# Reshaping a nanobody's interface with ribosomal protein bS6

The target is bS6, a protein of the small ribosomal subunit in bacteria.

Target sequence: MYYYENIAILDPSLGEEELSDATEKIISLITGNGGEIVKNENWGKKDLAYEIHKRTKGFYLFIVFMAPAEVIKKLEDYYKVFDPVFKFMVIKMSKKEIAALIKAMQTDEKKEEETAEEGAEVV

Starting nanobody, 125 residues: QVQLVESGGGSVQAGGSLRLSCAASGSTSSLQVLGWFRQAPGKEREGVAALAKFPALLYYANSVKGRFTVSLDNAKNTVYLQMNSLKPEDTALYYCAARASRSLYLLVEELYDYWGQGTQVTVSA

Backbone model:
């Protein structure tokens, strides 16, 4: 089991239902092959710093997951034929990167608790 | 080995602008992320802005969003930080940093392999 960072850039012309469906298919492939989702972040539509396949915008999907190494080939092979995704990158995380993830998750957990307390006003 | 050399620091009045440059030399083809960090007196060093060459991603700390712009001249291996609408709180030693790690946690200091010497920015009221 290794930690992976996955970025998928999806066609920005897709509707919300198509984006949700594509996201679910990607997650199901990971979890259906023995992976576990650690972070799932929808970064939304962003301008690209440079044109990719004649596109200047993309919908960014960032997923951190744990999985057996065999899952990565399946995921990358899927991306190669999965029409909604026009660019992708799957990165095996180094020891330094895993340590940074753990630290970031502790910070995010603290932020979520602070936000929940602030927003959970009784009365 | 990679060497990073910052330039463009100085003193300006609040509301002013500065442009920092960071020239990278050496084995630069492996670099994937270039970033700017800063350290004010008596404070911890903090991430300011970064650029990931792939997948063409830019990131900014909330305190500088809308005021600062990071850019890269890949042909010159030079990253820039355009700082507009400067405030006294922006006073710090600004460091250029670079790394080969492709992680998208762009402002995590521990992931950076190479650091410049820093350039001082002083913003007077």
């Amino acid at each position: 089991m290794y930690y992976y960072e996955n970025i998928a850039i999806l066609d920005p012309s897709l509707g919300e239902e198509e984006l949700s469906d594509a996201t679910e298919k990607i997650i199901s492939l990971i979890t259906g092959n023995g992976g576990e989702i650690v972070k799932n972040e929808n970064w939304g539509k962003k301008d690209l710093a440079y044109e990719i396949h004649k596109r200047t915008k993309g919908f960014y999907l960032f997923i951190v997951f744990m999985a057996p190494a065999e899952v990565i080939k399946k995921l990358e092979d899927y991306y190669k034929v999965f029409d909604p995704v026009f660019k992708f990158m799957v990165i095996k995380m180094s020891k330094k990167e895993i340590a940074a993830l753990i630290k970031a998750m502790q910070t995010d957990e603290k932020k979520e608790e602070e936000t929940a307390e602030e927003g959970a006003e009784v009365v | 080995q990679v060497q990073l050399v910052e330039s463009g620091g100085g003193s300006v009045q609040a509301g002013g602008s500065l442009r920092l440059s960071c020239a990278a030399s050496g084995s630069t083809s492996s670099l994937q992320v270039l970033g700017w960090f800063r350290q004010a007196p008596g404070k911890e060093r903090e991430g300011v802005a970064a650029l990931a060459k792939f997948p063409a991603l830019l990131y900014y700390a909330n305190s500088v969003k809308g005021r600062f712009t990071v850019s890269l001249d890949n042909a010159k291996n030079t990253v820039y930080l355009q700082m507009n609408s400067l405030k006294p709180e922006d006073t710090a030693l600004y460091y250029c940093a670079a790394r080969a790690s492709r992680s998208l946690y762009l402002l995590v200091e521990e992931l950076y392999d190479y650091w410049g010497q820093g350039t001082q920015v002083t913003v007077s009221a």

The site on bS6 has three parts. Its strands present a largely hydrophobic face of I7, W43, Y60, F62, M89 and I91, along with the acidic E5. A loop contributes L48, A49, Y50 and I52, and a helix carries K96, E97, A100 and L101.

The nanobody meets the strands and loop with its CDR2 loop, which includes positions 51 to 59. It meets the strands and helix with CDR3, which includes positions 99 to 113. Numbering runs sequentially along each chain, and every edit is in the binder.

All structures and outcomes here come from comparing computed predictions, and none is measured. Each mutant is built from and judged against the working design, the best so far.

## F to W at position 54, L to E at 104, L to V at 111, D to G at 113

Looking at these four edits, the predicted binding verdict is strongly unfavorable. The mutant cannot be placed reliably, so its contacts are unknown. Binder L104 originally rests against target I7 and F62, with its backbone bonded to E5. A glutamate there would bring negative charge to a hydrophobic patch beside another acid, a plausible cost, though no edit is isolated.

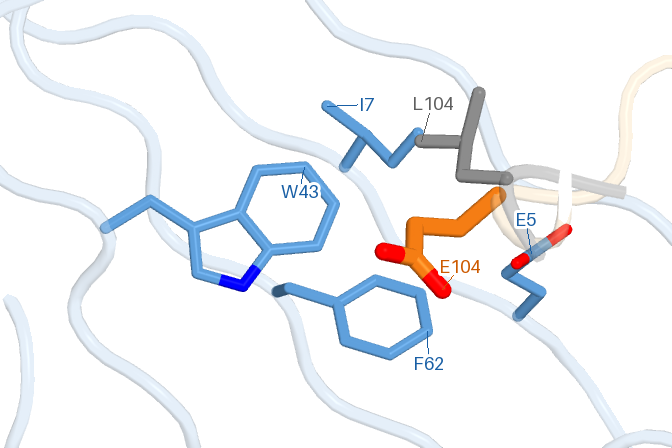
L to E at position 104 near target E5, I7, W43 and F62, with the old side chain gray, the new one orange and target residues blue. Each close-up shows one of several predicted models, with close polar atoms joined by dashes; the text goes by what most predictions agree on, which may be fewer bonds.

## P to N at position 55, V to P at 108, L to T at 111

This combination makes predicted binding weaker and yields no trustworthy pose. All three original side chains make nonpolar contacts: P55 with target I7 and M89, and V108 and L111 with the target helix around A100. Polar replacements may serve these surfaces poorly, and the new proline may distort CDR3.

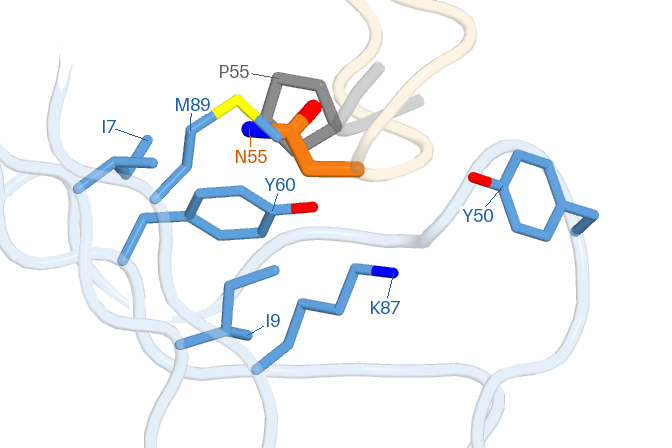
P to N at position 55, with target I7, Y60 and M89.

## S to R at position 103

The short version for arginine here: likely worse binding, as modelled. Binder S103 hydrogen-bonds to target E5 and lies against E97. Two nearby acids might seem to invite arginine, but the mutant finds no dependable pose, perhaps for lack of room. The starting nanobody remains the working design.

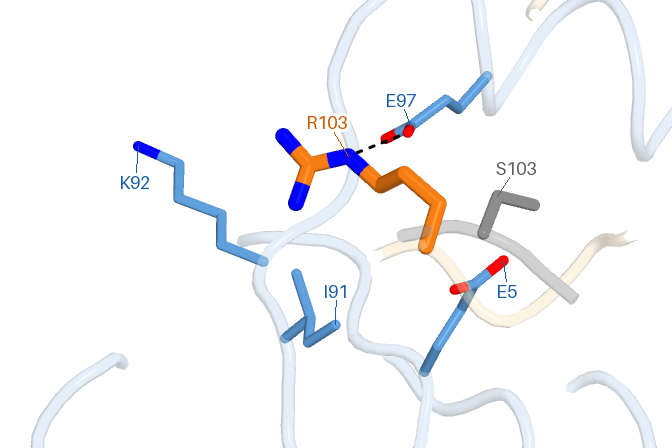
S to R at position 103, with target E5, I91 and E97.

## P to V at position 55, A to G at 56, Y to M at 105

Predicted affinity following these edits turns out much higher. Binder V55 keeps proline's contact with target M89 and its backbone bond to Y60. G56 exchanges alanine's packing on the target loop for backbone hydrogen bonds to A49 and Y60, while binder F54 gains one to target Y50.

In CDR3, Y105 touches target E5, F62, L101 and A104, whereas M105 settles along the helix at E97, A100 and L101. A freer CDR2 backbone and a slimmer side chain at 105 may both help. All three edits enter the working design.

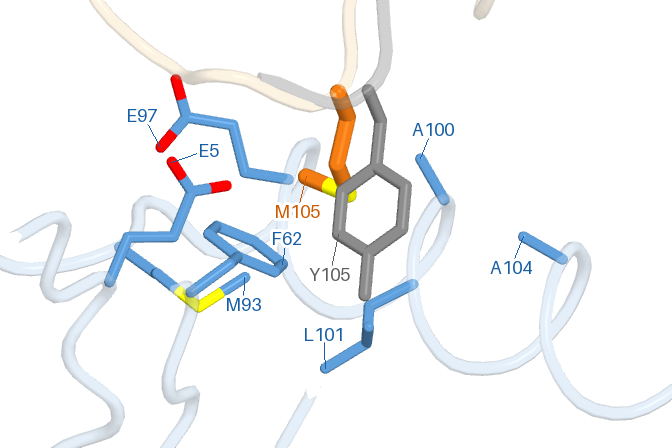
Y to M at position 105, with target F62, E97, A100 and L101.

## K to V at position 53, V to A at 108, E to L at 110

For this trio, the computed verdict is strongly unfavorable. Positions 53 and 110 keep their backbone bonds to target Y50 and K96, and 108 still only grazes A100. Binder V55 and L104 both lose contact with target M89, suggesting an indirect shift, but the local contacts do not explain so large a drop.

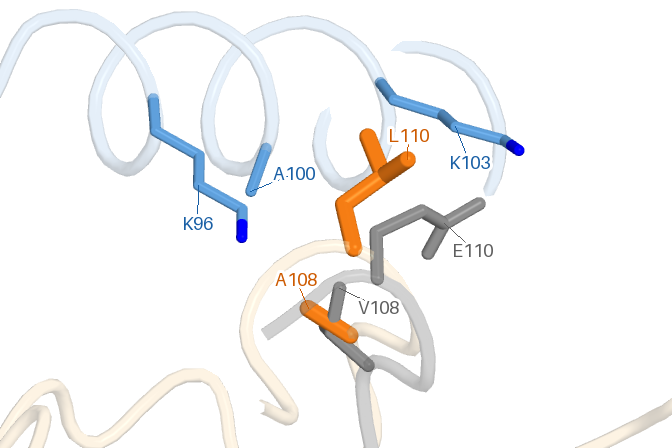
E to L at position 110 and V to A at 108, with target K96, A100 and K103.

## E to D at position 110

Shortening this acid leaves predicted binding about the same. Either residue bonds to target K96 through its backbone, which probably explains why the length matters little. The edit is not retained.

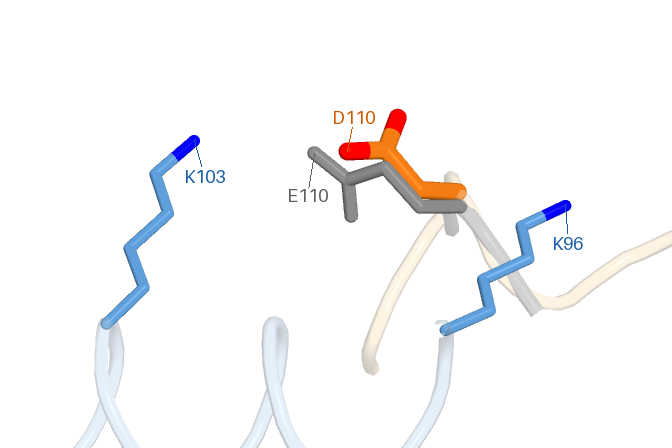
E to D at position 110, with target K96 and K103.

## S to R at position 103, in the current working design

The short prediction for arginine in this setting: likely much worse binding. R103 forms a salt bridge with target E97, but serine's hydrogen bond to E5 disappears. Binder S101 also loses its bond to target E97, and binder L104 leaves target W43. The new charge pair apparently cannot repay the disruption around it.

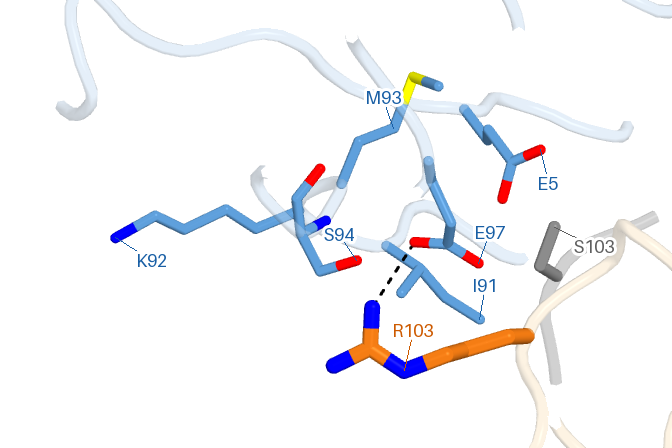
S to R at position 103, with target E5, S94 and E97.

## F to V at position 54, G to W at 56, R to F at 102

Modelled affinity after these edits turns out lower. W56 reaches widely across the target loop and to I9, F86 and K87, and F102 adds target I91. However, V54 lacks phenylalanine's contacts with target Y50 and K87, and binder K53 and S101 lose their hydrogen bonds. The added bulk may unsettle neighboring interactions.

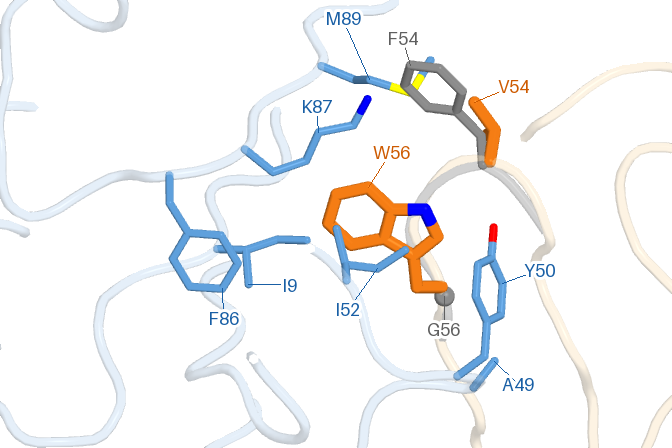
G to W at position 56 and F to V at 54, with target Y50, I52, K87 and M89.

## L to Q at position 57, R to N at 102, L to I at 104

Looking at this set, the predicted verdict is strongly unfavorable. Q57 loses target K46 but gains a backbone bond to Y60. N102 adds target I91, and I104 loses target M89. Glutamine may suit the aromatic surface of target W43 and Y60 less well than leucine, though these modest changes do not fully explain the result.

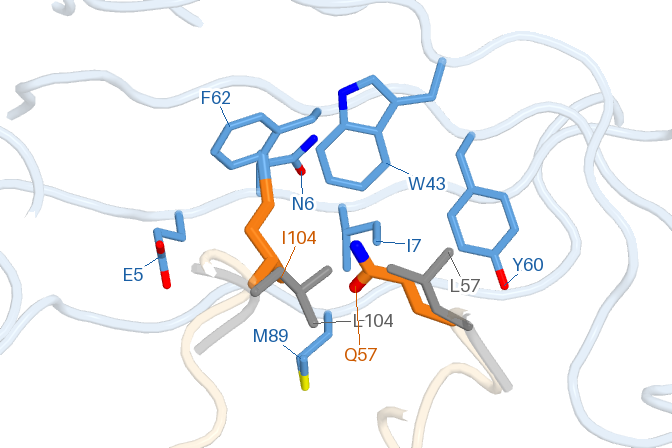
L to I at position 104 and L to Q at 57, with target I7, W43, Y60 and F62.

## V to S at position 55, R to P at 102, L to Y at 111

These edits make computed binding much weaker, and the pose becomes uncertain. In the working design, V55 and R102 both lean on target M89, while L111 lies against the target helix. Serine offers less nonpolar surface, proline constrains the backbone and tyrosine needs more room, so any could contribute.

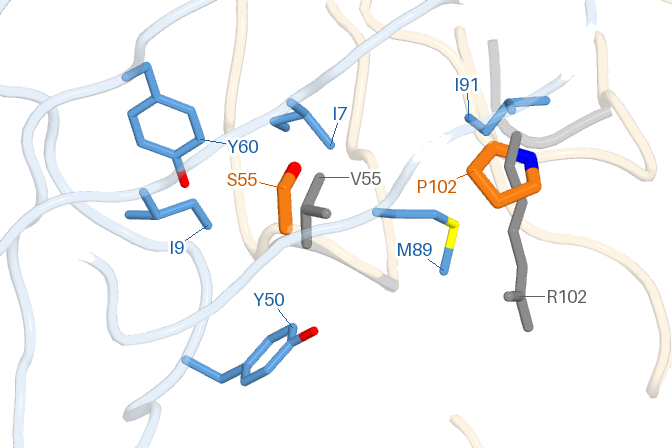
V to S at position 55 and R to P at 102, with target Y60, M89 and I91.

## G to Y at position 56, L to W at 57, L to V at 58

In short, much worse binding is expected from this mutant, which has no reliable pose. Binder G56 lies close enough to bond with the target backbone, L57 rests on target W43, K46 and Y60, and L58 touches target A49. Two adjacent large rings may overcrowd this stretch.

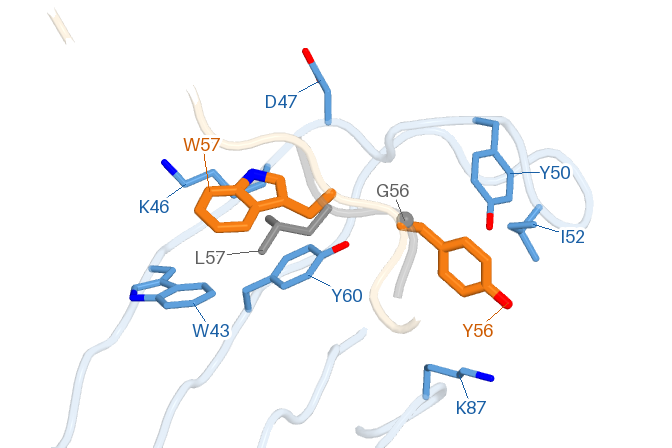
G to Y at position 56 and L to W at 57, with target W43, K46, Y50 and Y60.

## S to K at position 101

Predicted affinity following this edit turns out higher. Serine offers target E97 a hydrogen bond, whereas lysine forms a salt bridge with it and also reaches the backbone of target K92. Length and positive charge both appear useful here. CDR2 adjusts too, with F54 trading target K87 for I91 and V55 gaining target I7. K101 joins the working design.

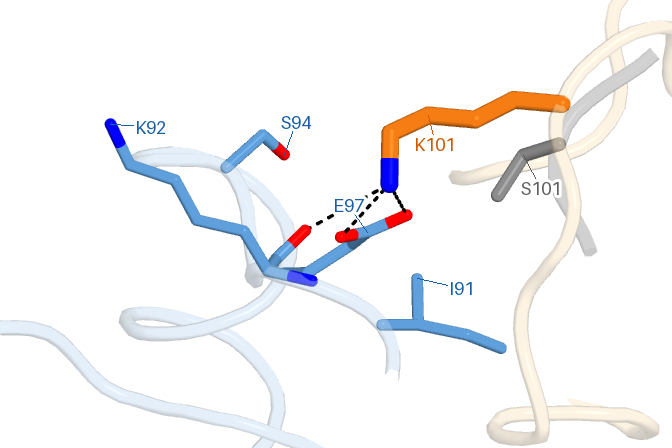
S to K at position 101, with target K92, S94 and E97.

## V to I at position 55, G to L at 56, S to M at 103, L to Y at 104

For these four enlargements, the modelled verdict is strongly unfavorable. I55 keeps valine's contacts, L56 adds packing on the target loop, and M103 meets target E97. Yet Y104 loses target I7, and binder R99 loses its salt bridge to E97. Crowding is a reasonable inference, though no single edit can be blamed.

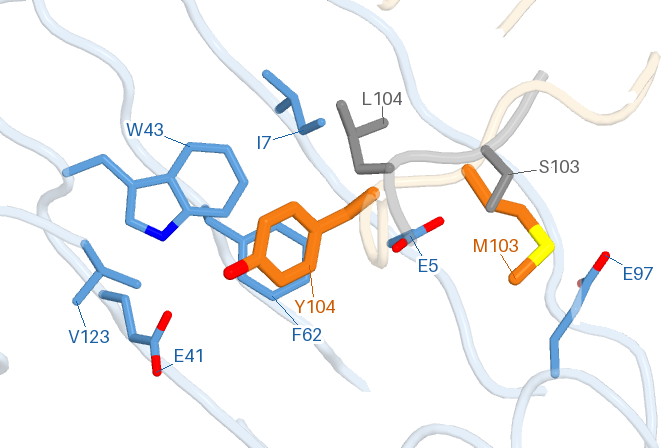
L to Y at position 104 and S to M at 103, with target E5, I7, F62 and E97.

## G to A at position 56, L to D at 58, L to F at 104

Together these make predicted binding much weaker. A56 adds packing on the target loop, while D58 exchanges contact with target A49 for a backbone bond to K46. F104 leaves target W43 for M89 and I91, and binder V55 loses target I7. The ring may displace its neighbors, or the new acid may be costly.

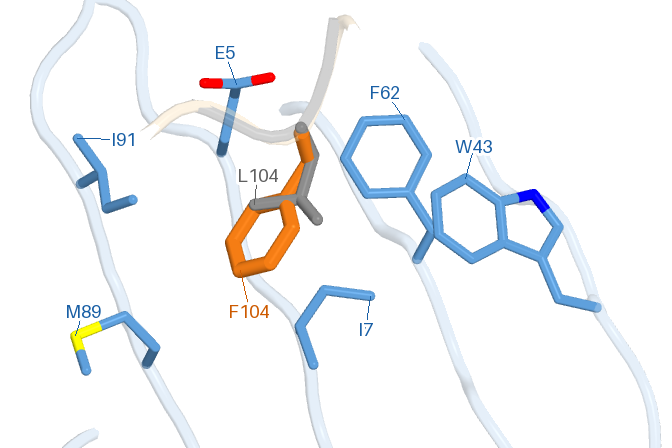
L to F at position 104, with target I7, W43, F62, M89 and I91.

## V to Y at position 55

The short version for tyrosine here: much worse predicted binding. It preserves valine's contacts and adds target M89. However, binder G56 loses its backbone bond to target Y60, and binder F54 shifts from target I91 to K87. The ring seems too large to fit without rearranging CDR2.

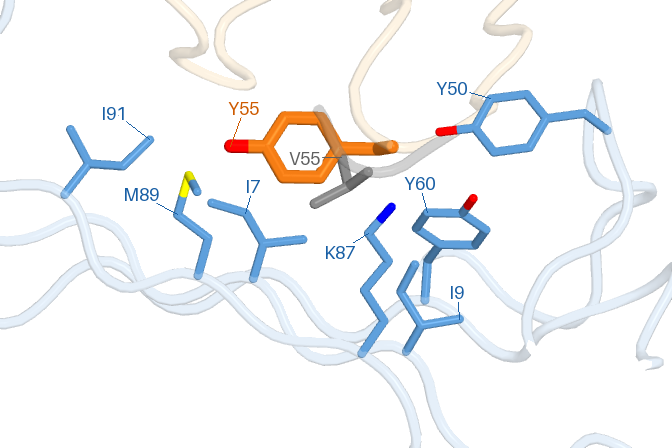
V to Y at position 55, with target I7, Y60, K87 and M89.

## G to A at position 56, L to G at 104, M to L at 105, E to D at 110

Computed affinity following these edits turns out higher. A56 keeps the backbone bonds to target A49 and Y60 and rests against Y50 and I52. G104 gives up leucine's packing but still bonds to target E5, as binder S103 now does again. L105 touches target F62, E97 and L101, and D110 keeps the backbone bond to target K96.

With binder F54 now on target I7, other residues may compensate for the missing leucine side chain. The credit cannot be divided, and all four edits are carried forward.

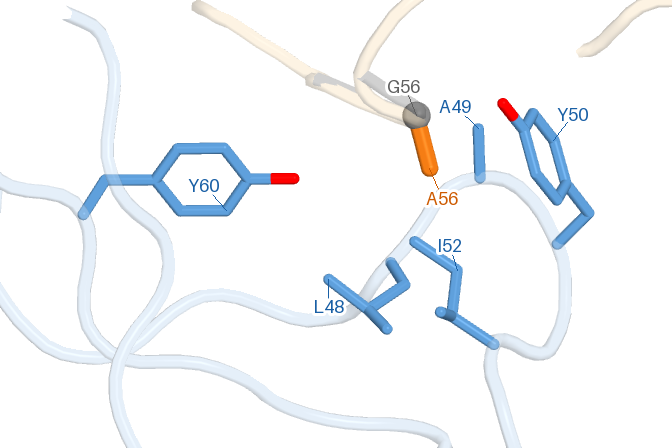
G to A at position 56, with target A49, Y50, I52 and Y60.

## K to S at position 101, G to L at 104, D to E at 110

Looking at these three reversions, the predicted verdict is unfavorable. S101 forfeits the salt bridge to target E97 and the bond to K92. L104 regains target I7 and F62, but binder F54 and V55 both lose I7. E110 gains a salt bridge with target K103, which does not rescue the mutant. The earlier single edit at 101 suggests that losing lysine explains at least part of the decline.

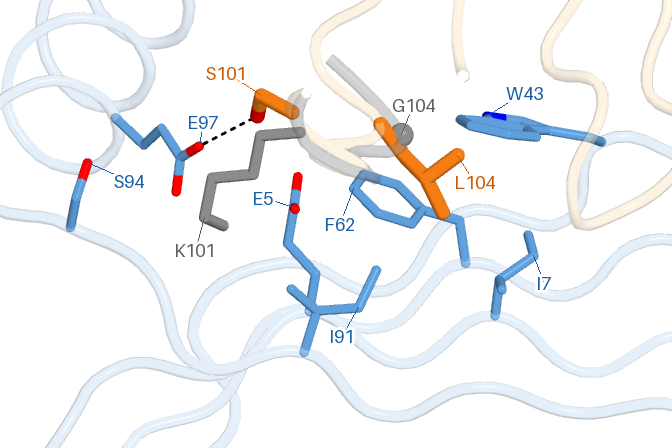
G to L at position 104 and K to S at 101, with target E5, I7, F62 and E97.

## The final design and what bS6 favors

The best design overall carries P to V at position 55, S to K at 101, L to G at 104, Y to L at 105 and E to D at 110, with position 56 back at its original alanine. It is predicted to bind far better than the start, with a confidently modelled interface.

Final sequence: QVQLVESGGGSVQAGGSLRLSCAASGSTSSLQVLGWFRQAPGKEREGVAALAKFVALLYYANSVKGRFTVSLDNAKNTVYLQMNSLKPEDTALYYCAARAKRSGLLLVEDLYDYWGQGTQVTVSA

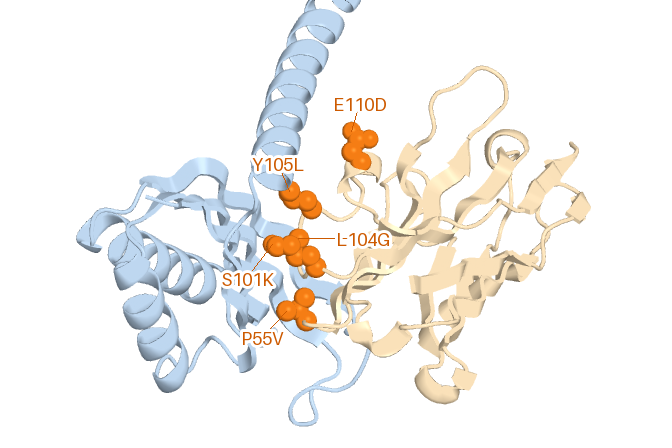
The final complex, with the target pale blue, the binder pale orange and side chains that differ from the start as orange spheres.

In CDR2, the predictions favor hydrophobic F54, V55 and L57 against the target's strands. They also favor a compact residue at 55 and alanine or glycine at 56, with backbone bonds to target A49 and Y60.

In CDR3, they favor positive side chains at 99 and 101 facing target E97, with the most direct evidence for lysine at 101. Binder R102 covers target M89 and I91, the small S103 and G104 bond to target E5, and aliphatic residues at 105 and 111 lie along the helix. Either acid serves at 110.

The clearest things to avoid are tyrosine at 55 and arginine at 103, each unfavorable alone. Combined edits also caution against polar residues at 55, bulk at 56, and acidic or aromatic residues at 104. Across these models, a larger side chain often gains contacts at the expense of its neighbors.